# Substitutions in a helical minibinder against a bacterial Dopa 4,5-dioxygenase family protein

The starting design was a 69-residue minibinder that laid two helices across a largely loop-built surface of its target, a bacterial protein of the Dopa 4,5-dioxygenase family. All structures and outcomes described here were computed, not measured.

Target sequence: MSPEDIREYHAHIYYDAETQRAAAELRAALAERFDVALGRWRDEPVGPHPKAMYQVAFTPELFAEFVPWLMLNRRGLTILVHPDTGQDVPDHEDHPLWLGEKLDLDIEKLRAFARA

Starting design: QKSKAERKREILKRMQKLMDSFLDDFYNEVVKNLEDPEKKKKVNKELDEMENLFFDFAIDMLKEDERQQ

Co-folded model of the target and the binder:
Amino acid sequence: MSPEDIREYHAHIYYDAETQRAAAELRAALAERFDVALGRWRDEPVGPHPKAMYQVAFTPELFAEFVPWLMLNRRGLTILVHPDTGQDVPDHEDHPLWLGEKLDLDIEKLRAFARA
Amino acid sequence: QKSKAERKREILKRMQKLMDSFLDDFYNEVVKNLEDPEKKKKVNKELDEMENLFFDFAIDMLKEDERQQ
Repeated sequence: MSPEDIREYHAHIYYDAETQRAAAELRAALAERFDVALGRWRDEPVGPHPKAMYQVAFTPELFAEFVPWLMLNRRGLTILVHPDTGQDVPDHEDHPLWLGEKLDLDIEKLRAFARA
Repeated sequence: QKSKAERKREILKRMQKLMDSFLDDFYNEVVKNLEDPEKKKKVNKELDEMENLFFDFAIDMLKEDERQQ
């Protein structure tokens, strides 16, 4: 697969009770500046994610502006950026871009849906 | 030709993706607009619980096929 085949990227902004306000401020700022799709607040660990987070879906056309903006404005939050290739396991295991601390994703939850 | 096990896996994967989409829509159109902050928090927690319950259910269903092989 080549980069030109990627149709969408996801960013996951991780937070906890102490950083929820920073996550909310970041969410408002990015939504005002970029045409992105926001997922709901997942205040508890859901699926492979070990911490609370929300998802931001964005198009490849935004990558060169949005990702550097996240690097500069993440407010100390950990952010996972990955492509959506239709292959959840490699997207999270092989193709992640971590901003801040790399978290231990529960990849085995994704692997259960993968073809054996 | 797709096996019954592969068809089940595809169905469960589609259900997971649809659930994520519907829960996001429900949050954005209904939960976000609730006036009572405690009710908003409670309902969103219930959405977290629903999503995790489906993950657990789907994984258990897929593991049953592995045990039968």

The binder's Asp20, Asp24, Asp48 and Glu51 surrounded a target loop bearing Arg40 and Arg42. Its Arg9, Gln16, Phe55, Ala58 and Leu62 gathered around target Phe113, while its Lys17 paired with target Asp88. Each variant was made from and compared with the reference, the best design up to that point.

## 1. D60E

Binder Asp60, in helix 2, had no steady contact with the target. The D60E variant ranked about the same and was not kept. Glutamate found no partner either, suggesting that side-chain length mattered little here.

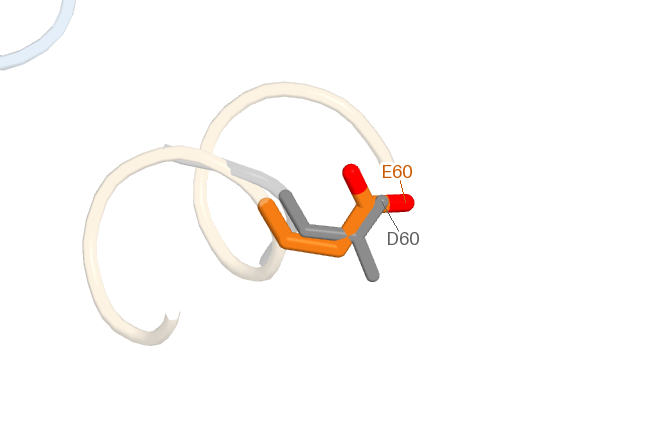
D60E, with the old side chain gray and the new one orange; target residues, blue in other close-ups, are too distant to be drawn. In every panel, a dashed line is a polar contact in that particular model; the discussion ignores those that don't recur across predictions.

## 2. F55Y

Binder Phe55, in helix 2, rested against target Gly47 and Phe113. With F55Y the design ranked better and became the reference. Tyrosine preserved those contacts and also reached target Val46. Broader packing may have helped in this setting, although the added hydroxyl made no evident hydrogen bond to the target.

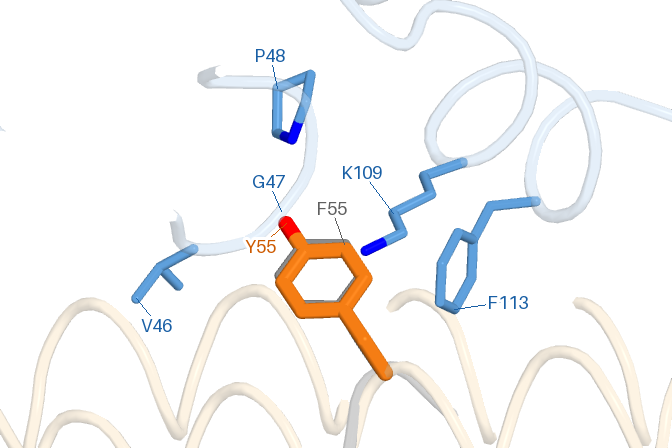
F55Y beside target Val46, Gly47 and Phe113.

## 3. Q16R

In helix 1, binder Gln16 lay against target Phe113. The Q16R variant was a better predicted binder and was carried forward. Arginine kept that contact and formed a salt bridge with target Asp88. It probably suited the site because its long stem could cover the ring while its charged tip reached the acid.

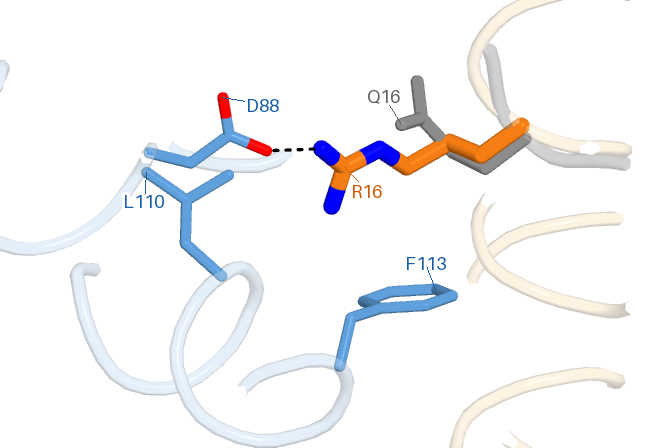
Q16R with target Asp88, Leu110 and Phe113.

## 4. R16M

R16M replaced the binder arginine that spanned target Asp88 and Phe113. The variant ranked far worse, so Arg16 stayed. Methionine still touched Phe113 but could not pair with Asp88, and binder Lys17 also lost its bridge to that acid. Nonpolar packing alone appeared insufficient.

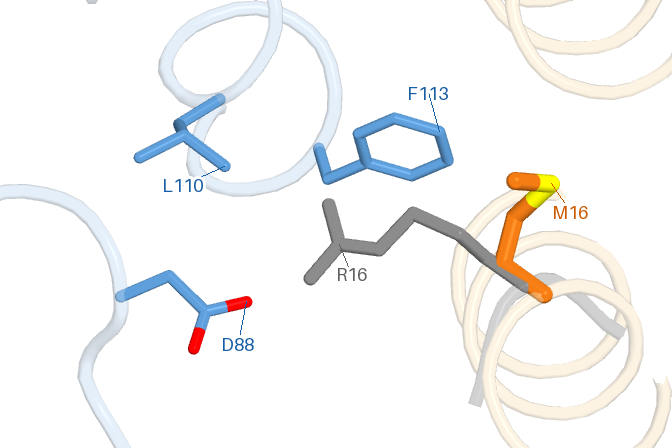
R16M near target Asp88 and Phe113.

## 5. R9Q, D48H, Y55F, A58K

Binder Arg9, Tyr55 and Ala58 all touched target Phe113, while binder Asp48 paired with target Arg40 and hydrogen-bonded to the loop's backbone. Substituting them together gave a far poorer predicted binder, which was dropped. It could not be placed reliably on the target. Losing the Asp48 carboxylate or crowding Phe113 with lysine were plausible causes, but neither was isolated.

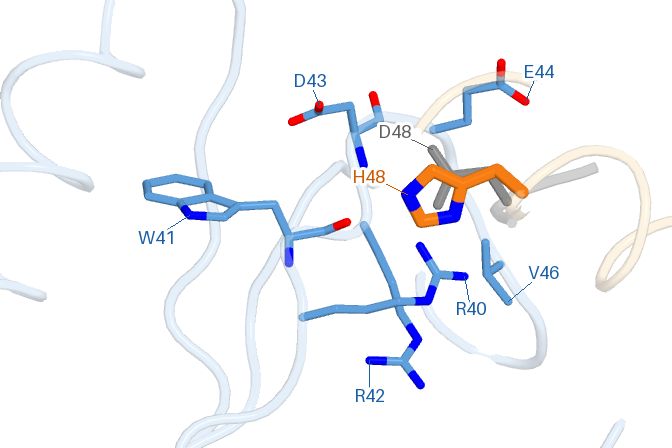
D48H, overlaid on the reference pose, with target Arg40, Asp43 and Glu44.

## 6. K13F, D20V, Y55L, L62Q

Binder Lys13, Tyr55 and Leu62 bordered target Phe113, and binder Asp20 paired with target Arg42. The combined variant was predicted to bind far worse and was set aside. The new Phe13 and Val20 only grazed the target, Leu55 retained just Phe113, and Gln62 just target Ala112. Thinner packing and the missing salt bridge probably shared responsibility.

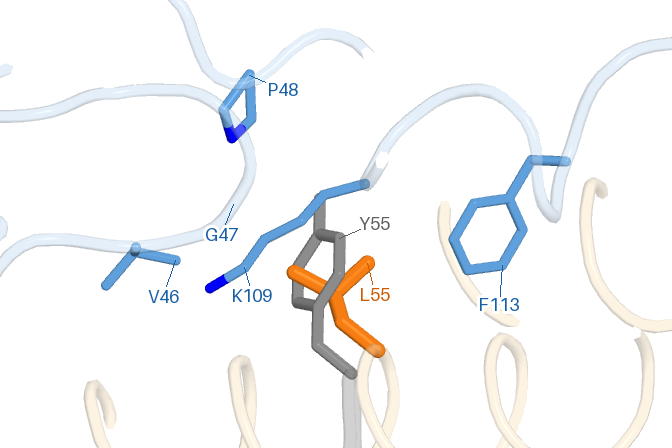
Y55L with target Gly47, Lys109 and Phe113.

## 7. D24P, Y27P, Y55F, L62F

In helix 1, binder Asp24 paired with target Arg42, and binder Tyr27 leaned on target Arg40 and Trp41. The binder's Tyr55 and Leu62 flanked target Phe113. The variant ranked far worse and was discarded. No dependable binding arrangement emerged. Proline lacks the backbone hydrogen that a helix needs, so helix 1 may have been disrupted, though the other substitutions could have contributed.

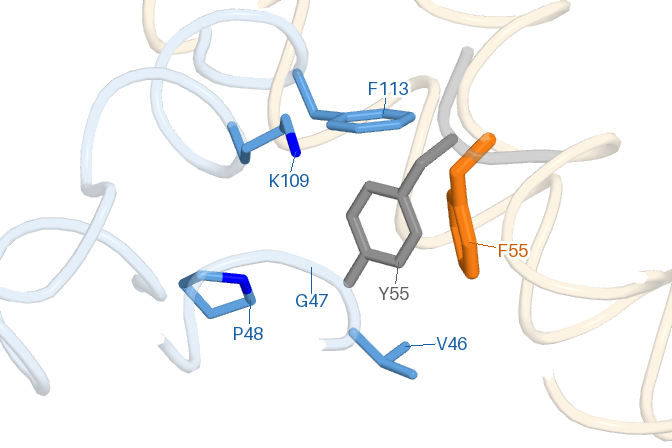
Y55F, overlaid on the reference pose, with target Gly47, Lys109 and Phe113.

## 8. K17R, D20E, S21A, L62I

Binder Lys17 and Asp20 paired with target Asp88 and Arg42, respectively. Binder Ser21 had no steady partner, and binder Leu62 touched target Ala112 and Phe113. The variant was predicted to bind better, and all its substitutions entered the reference.

Arg17 bridged target Asp84 as well as Asp88, Glu20 only brushed Arg42, and Ala21 remained free. Ile62 lay against Phe113, now joined by binder Ile59. Wider pairing with the acidic patch and alanine's preference for helices may have helped, but no single substitution could be credited.

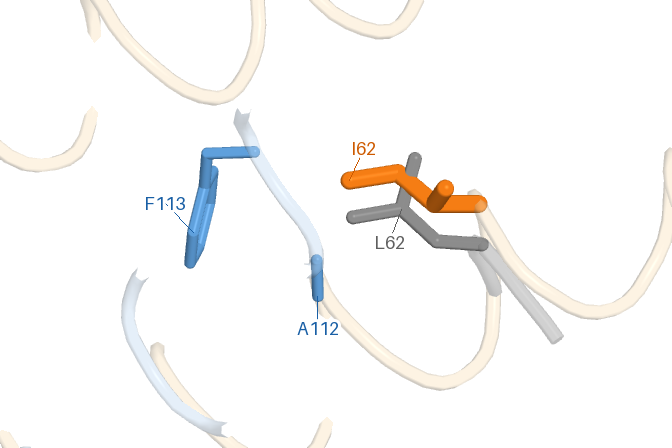
L62I beside target Ala112 and Phe113.

## 9. L47A

Binder Leu47, in helix 2, touched target Arg40 and hydrogen-bonded to it through its own backbone. L47A left the ranking essentially unchanged and was not adopted. Alanine maintained both interactions, which suggested that leucine's bulk was dispensable here.

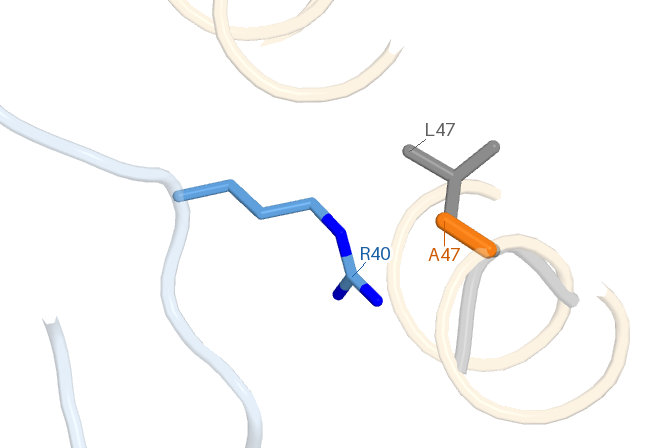
L47A next to target Arg40.

## 10. R9A, K13E, L23Q, Y27H

Along helix 1, binder Arg9 and Lys13 contacted target Phe113, with Lys13 also hydrogen-bonding to the backbone of target Gly86. Binder Leu23 grazed target Arg40, and binder Tyr27 covered target Arg40 and Trp41. This variant was a far poorer predicted binder, and the reference stood.

Ala9 touched only target Ala116, and His27 lost Trp41, although Gln23 gained a hydrogen bond to Arg40. Glu13 gave up the Gly86 bond and brought negative charge close to target Asp88. That repulsion may have compounded the lost packing.

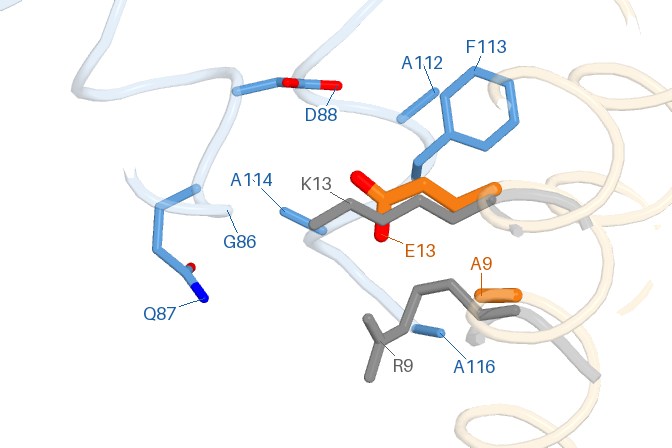
R9A and K13E with target Gly86, Asp88, Phe113 and Ala116.

## 11. E10Q, E20R, D48E, E51L

Binder Glu10 paired with target Arg115, and binder Glu20 skimmed target Arg42. From helix 2, Asp48 bridged target Arg40, while Glu51 bridged both Arg40 and Arg42. Changing these acids produced a variant that ranked far worse and was rejected. Its position on the target was uncertain. Removing negative charge and adding arginine opposite a basic loop offered a likely explanation.

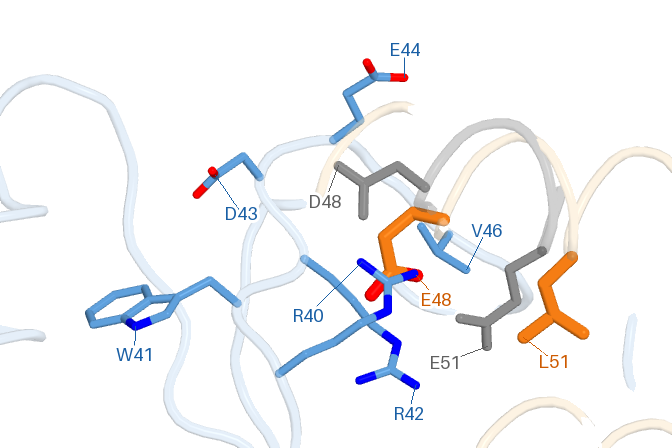
D48E and E51L, overlaid on the reference pose, with target Arg40, Arg42 and Val46.

## 12. E51D

E51D shortened binder Glu51, which paired with target Arg40 and Arg42 and touched target Val46. The variant was predicted to bind worse, so glutamate remained. Aspartate held Arg40 and Val46 but lost the bridge to Arg42, as did binder Asp24. The position seemed to require reach as well as charge.

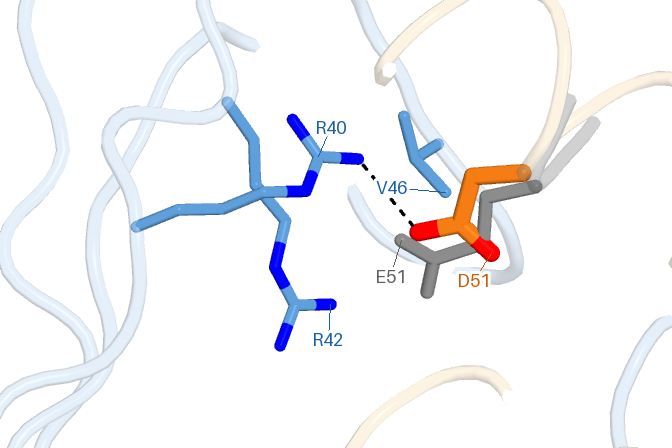
E51D with target Arg40, Arg42 and Val46.

## 13. K13R, R16A, E20Q, E51A

Binder Lys13 and Arg16 engaged target Gly86 and Asp88, respectively, and both touched target Phe113. Binder Glu20 lay at the edge of target Arg42, which binder Glu51 bridged along with target Arg40. The variant ranked far worse and was not retained. No trustworthy complex was obtained. The alanines removed charged groups from both main contact regions, a plausible cause that these combined changes could not establish.

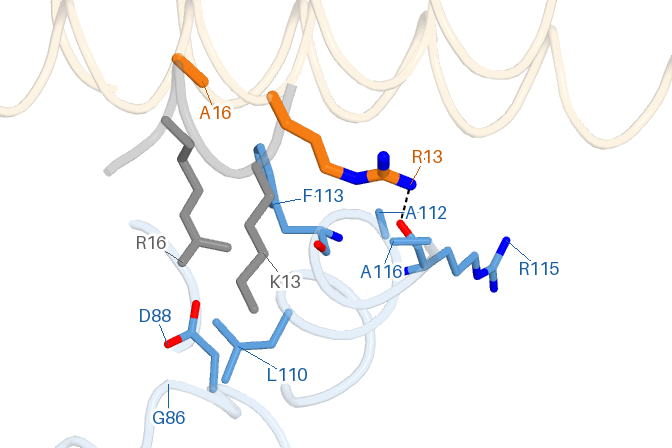
K13R and R16A with target Gly86, Asp88 and Phe113.

## 14. Y55F

Binder Tyr55 now sat against target Gly47, Pro48, Lys109 and Phe113. Restoring phenylalanine gave a comparable predicted binder, and the reference kept tyrosine. Phenylalanine made the same contacts, implying that the ring did the work in this background. The earlier advantage of tyrosine apparently depended on the surrounding sequence.

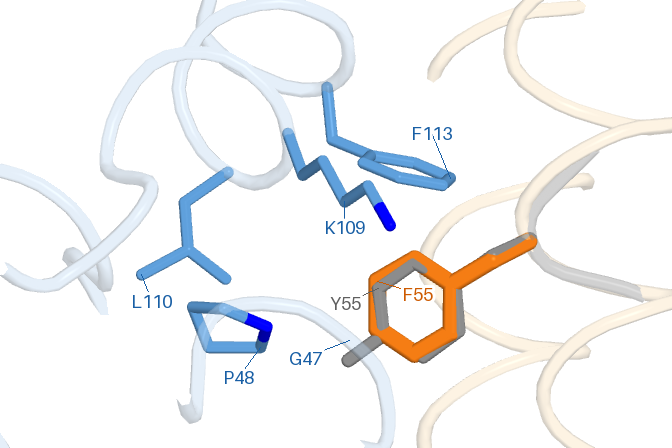
Y55F among target Gly47, Pro48, Lys109 and Phe113.

## 15. Y55D

Y55D put a small acid in place of the binder ring lying between target Gly47, Pro48, Lys109 and Phe113. The variant ranked worse and was not kept. Aspartate formed a salt bridge with Lys109 but lost the other partners, and binder Arg16 lost its bridge to target Asp88. The new charge pair seemingly could not replace broad aromatic packing.

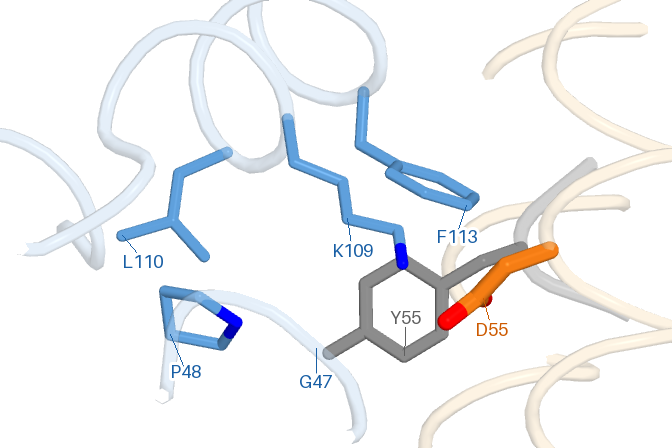
Y55D with target Gly47, Pro48, Lys109 and Phe113.

## 16. R9F

Binder Arg9, early in helix 1, ran alongside target Phe113 and Ala114. The R9F variant was predicted to bind about equally well, leaving the reference unchanged. Phenylalanine touched target Ala112 and Arg115 instead. Target Phe113 gained contact with binder Phe54 while losing binder Ile59 and Ile62, so the packing changes may have offset one another.

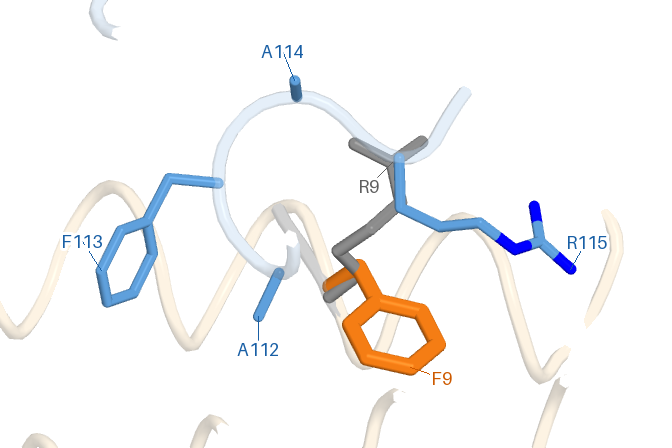
R9F near target Ala112, Phe113, Ala114 and Arg115.

## 17. E51Y

E51Y exchanged the binder acid spanning target Arg40 and Arg42 for a neutral aromatic residue. The result was a far poorer predicted binder, and Glu51 stayed. Tyrosine retained only the contact with target Val46. New salt bridges from binder Glu20 to Arg42 and binder Asp24 to Arg40 did not compensate, suggesting that the acid was needed at position 51 itself.

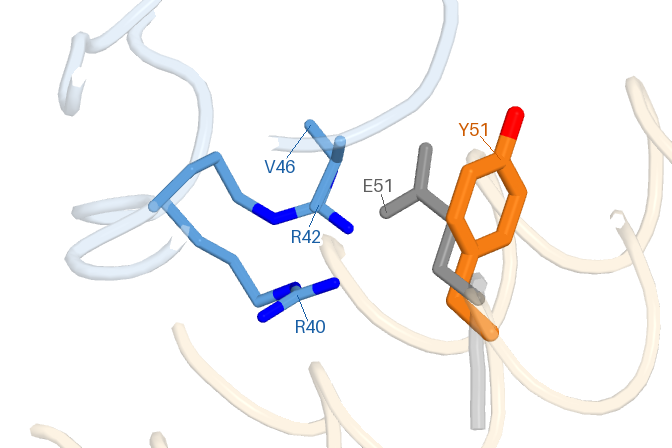
E51Y beside target Arg40, Arg42 and Val46.

## 18. R9W, N44D, D48N, E51Y

Binder Arg9 touched target Phe113 and Ala114, binder Asn44 hydrogen-bonded to the backbone of target Trp41, and binder Asp48 and Glu51 held the loop's arginines. The variant ranked far worse and was discarded. Its placement could not be predicted with confidence. E51Y had been very damaging alone and might have sufficed, so the effects of the other substitutions remained unresolved.

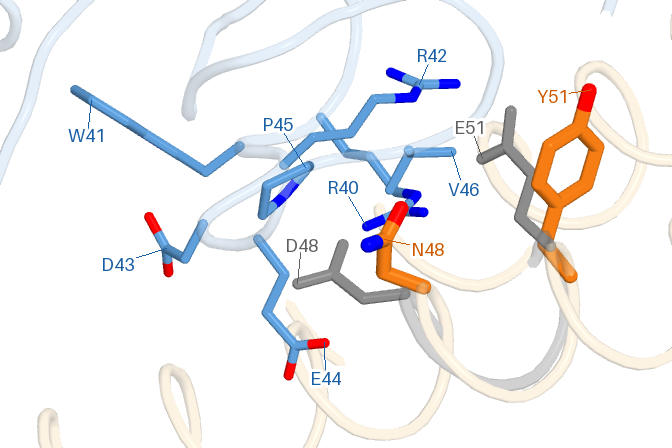
D48N and E51Y, overlaid on the reference pose, with target Arg40, Arg42 and Val46.

## The final design and what the predictions favored

The best design was variant 8, carrying F55Y, Q16R, K17R, D20E, S21A and L62I. It ranked far better than the start, and its interface was predicted with confidence.

Final design: QKSKAERKREILKRMRRLMEAFLDDFYNEVVKNLEDPEKKKKVNKELDEMENLFYDFAIDMIKEDERQQ

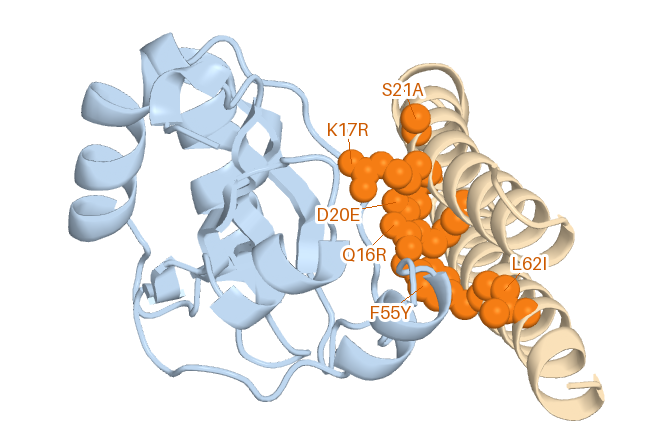
The final complex, with the target pale blue, the binder pale orange and side chains that differ from the start as orange spheres.

Opposite target Arg40 and Arg42, the predictions favored acids. The clearest case was binder Glu51, long enough to reach both arginines. Binder Asp24 and Asp48 also gripped this loop, although neither was changed alone. Opposite target Asp84 and Asp88, long basic side chains were favored, particularly binder Arg16, with Arg17 supported only as part of a group.

Around target Phe113, the preferred designs offered an aromatic ring at binder position 55, either tyrosine or phenylalanine in the final background, with nonpolar neighbours at 58, 59 and 62. Binder positions 9, 47 and 60 tolerated the single substitutions tried. The predictions argued against shortening or neutralizing Glu51, removing the charge of Arg16, or trading the ring at 55 for a small acid. Less directly, they also disfavored prolines within helix 1 and an acid facing target Asp88.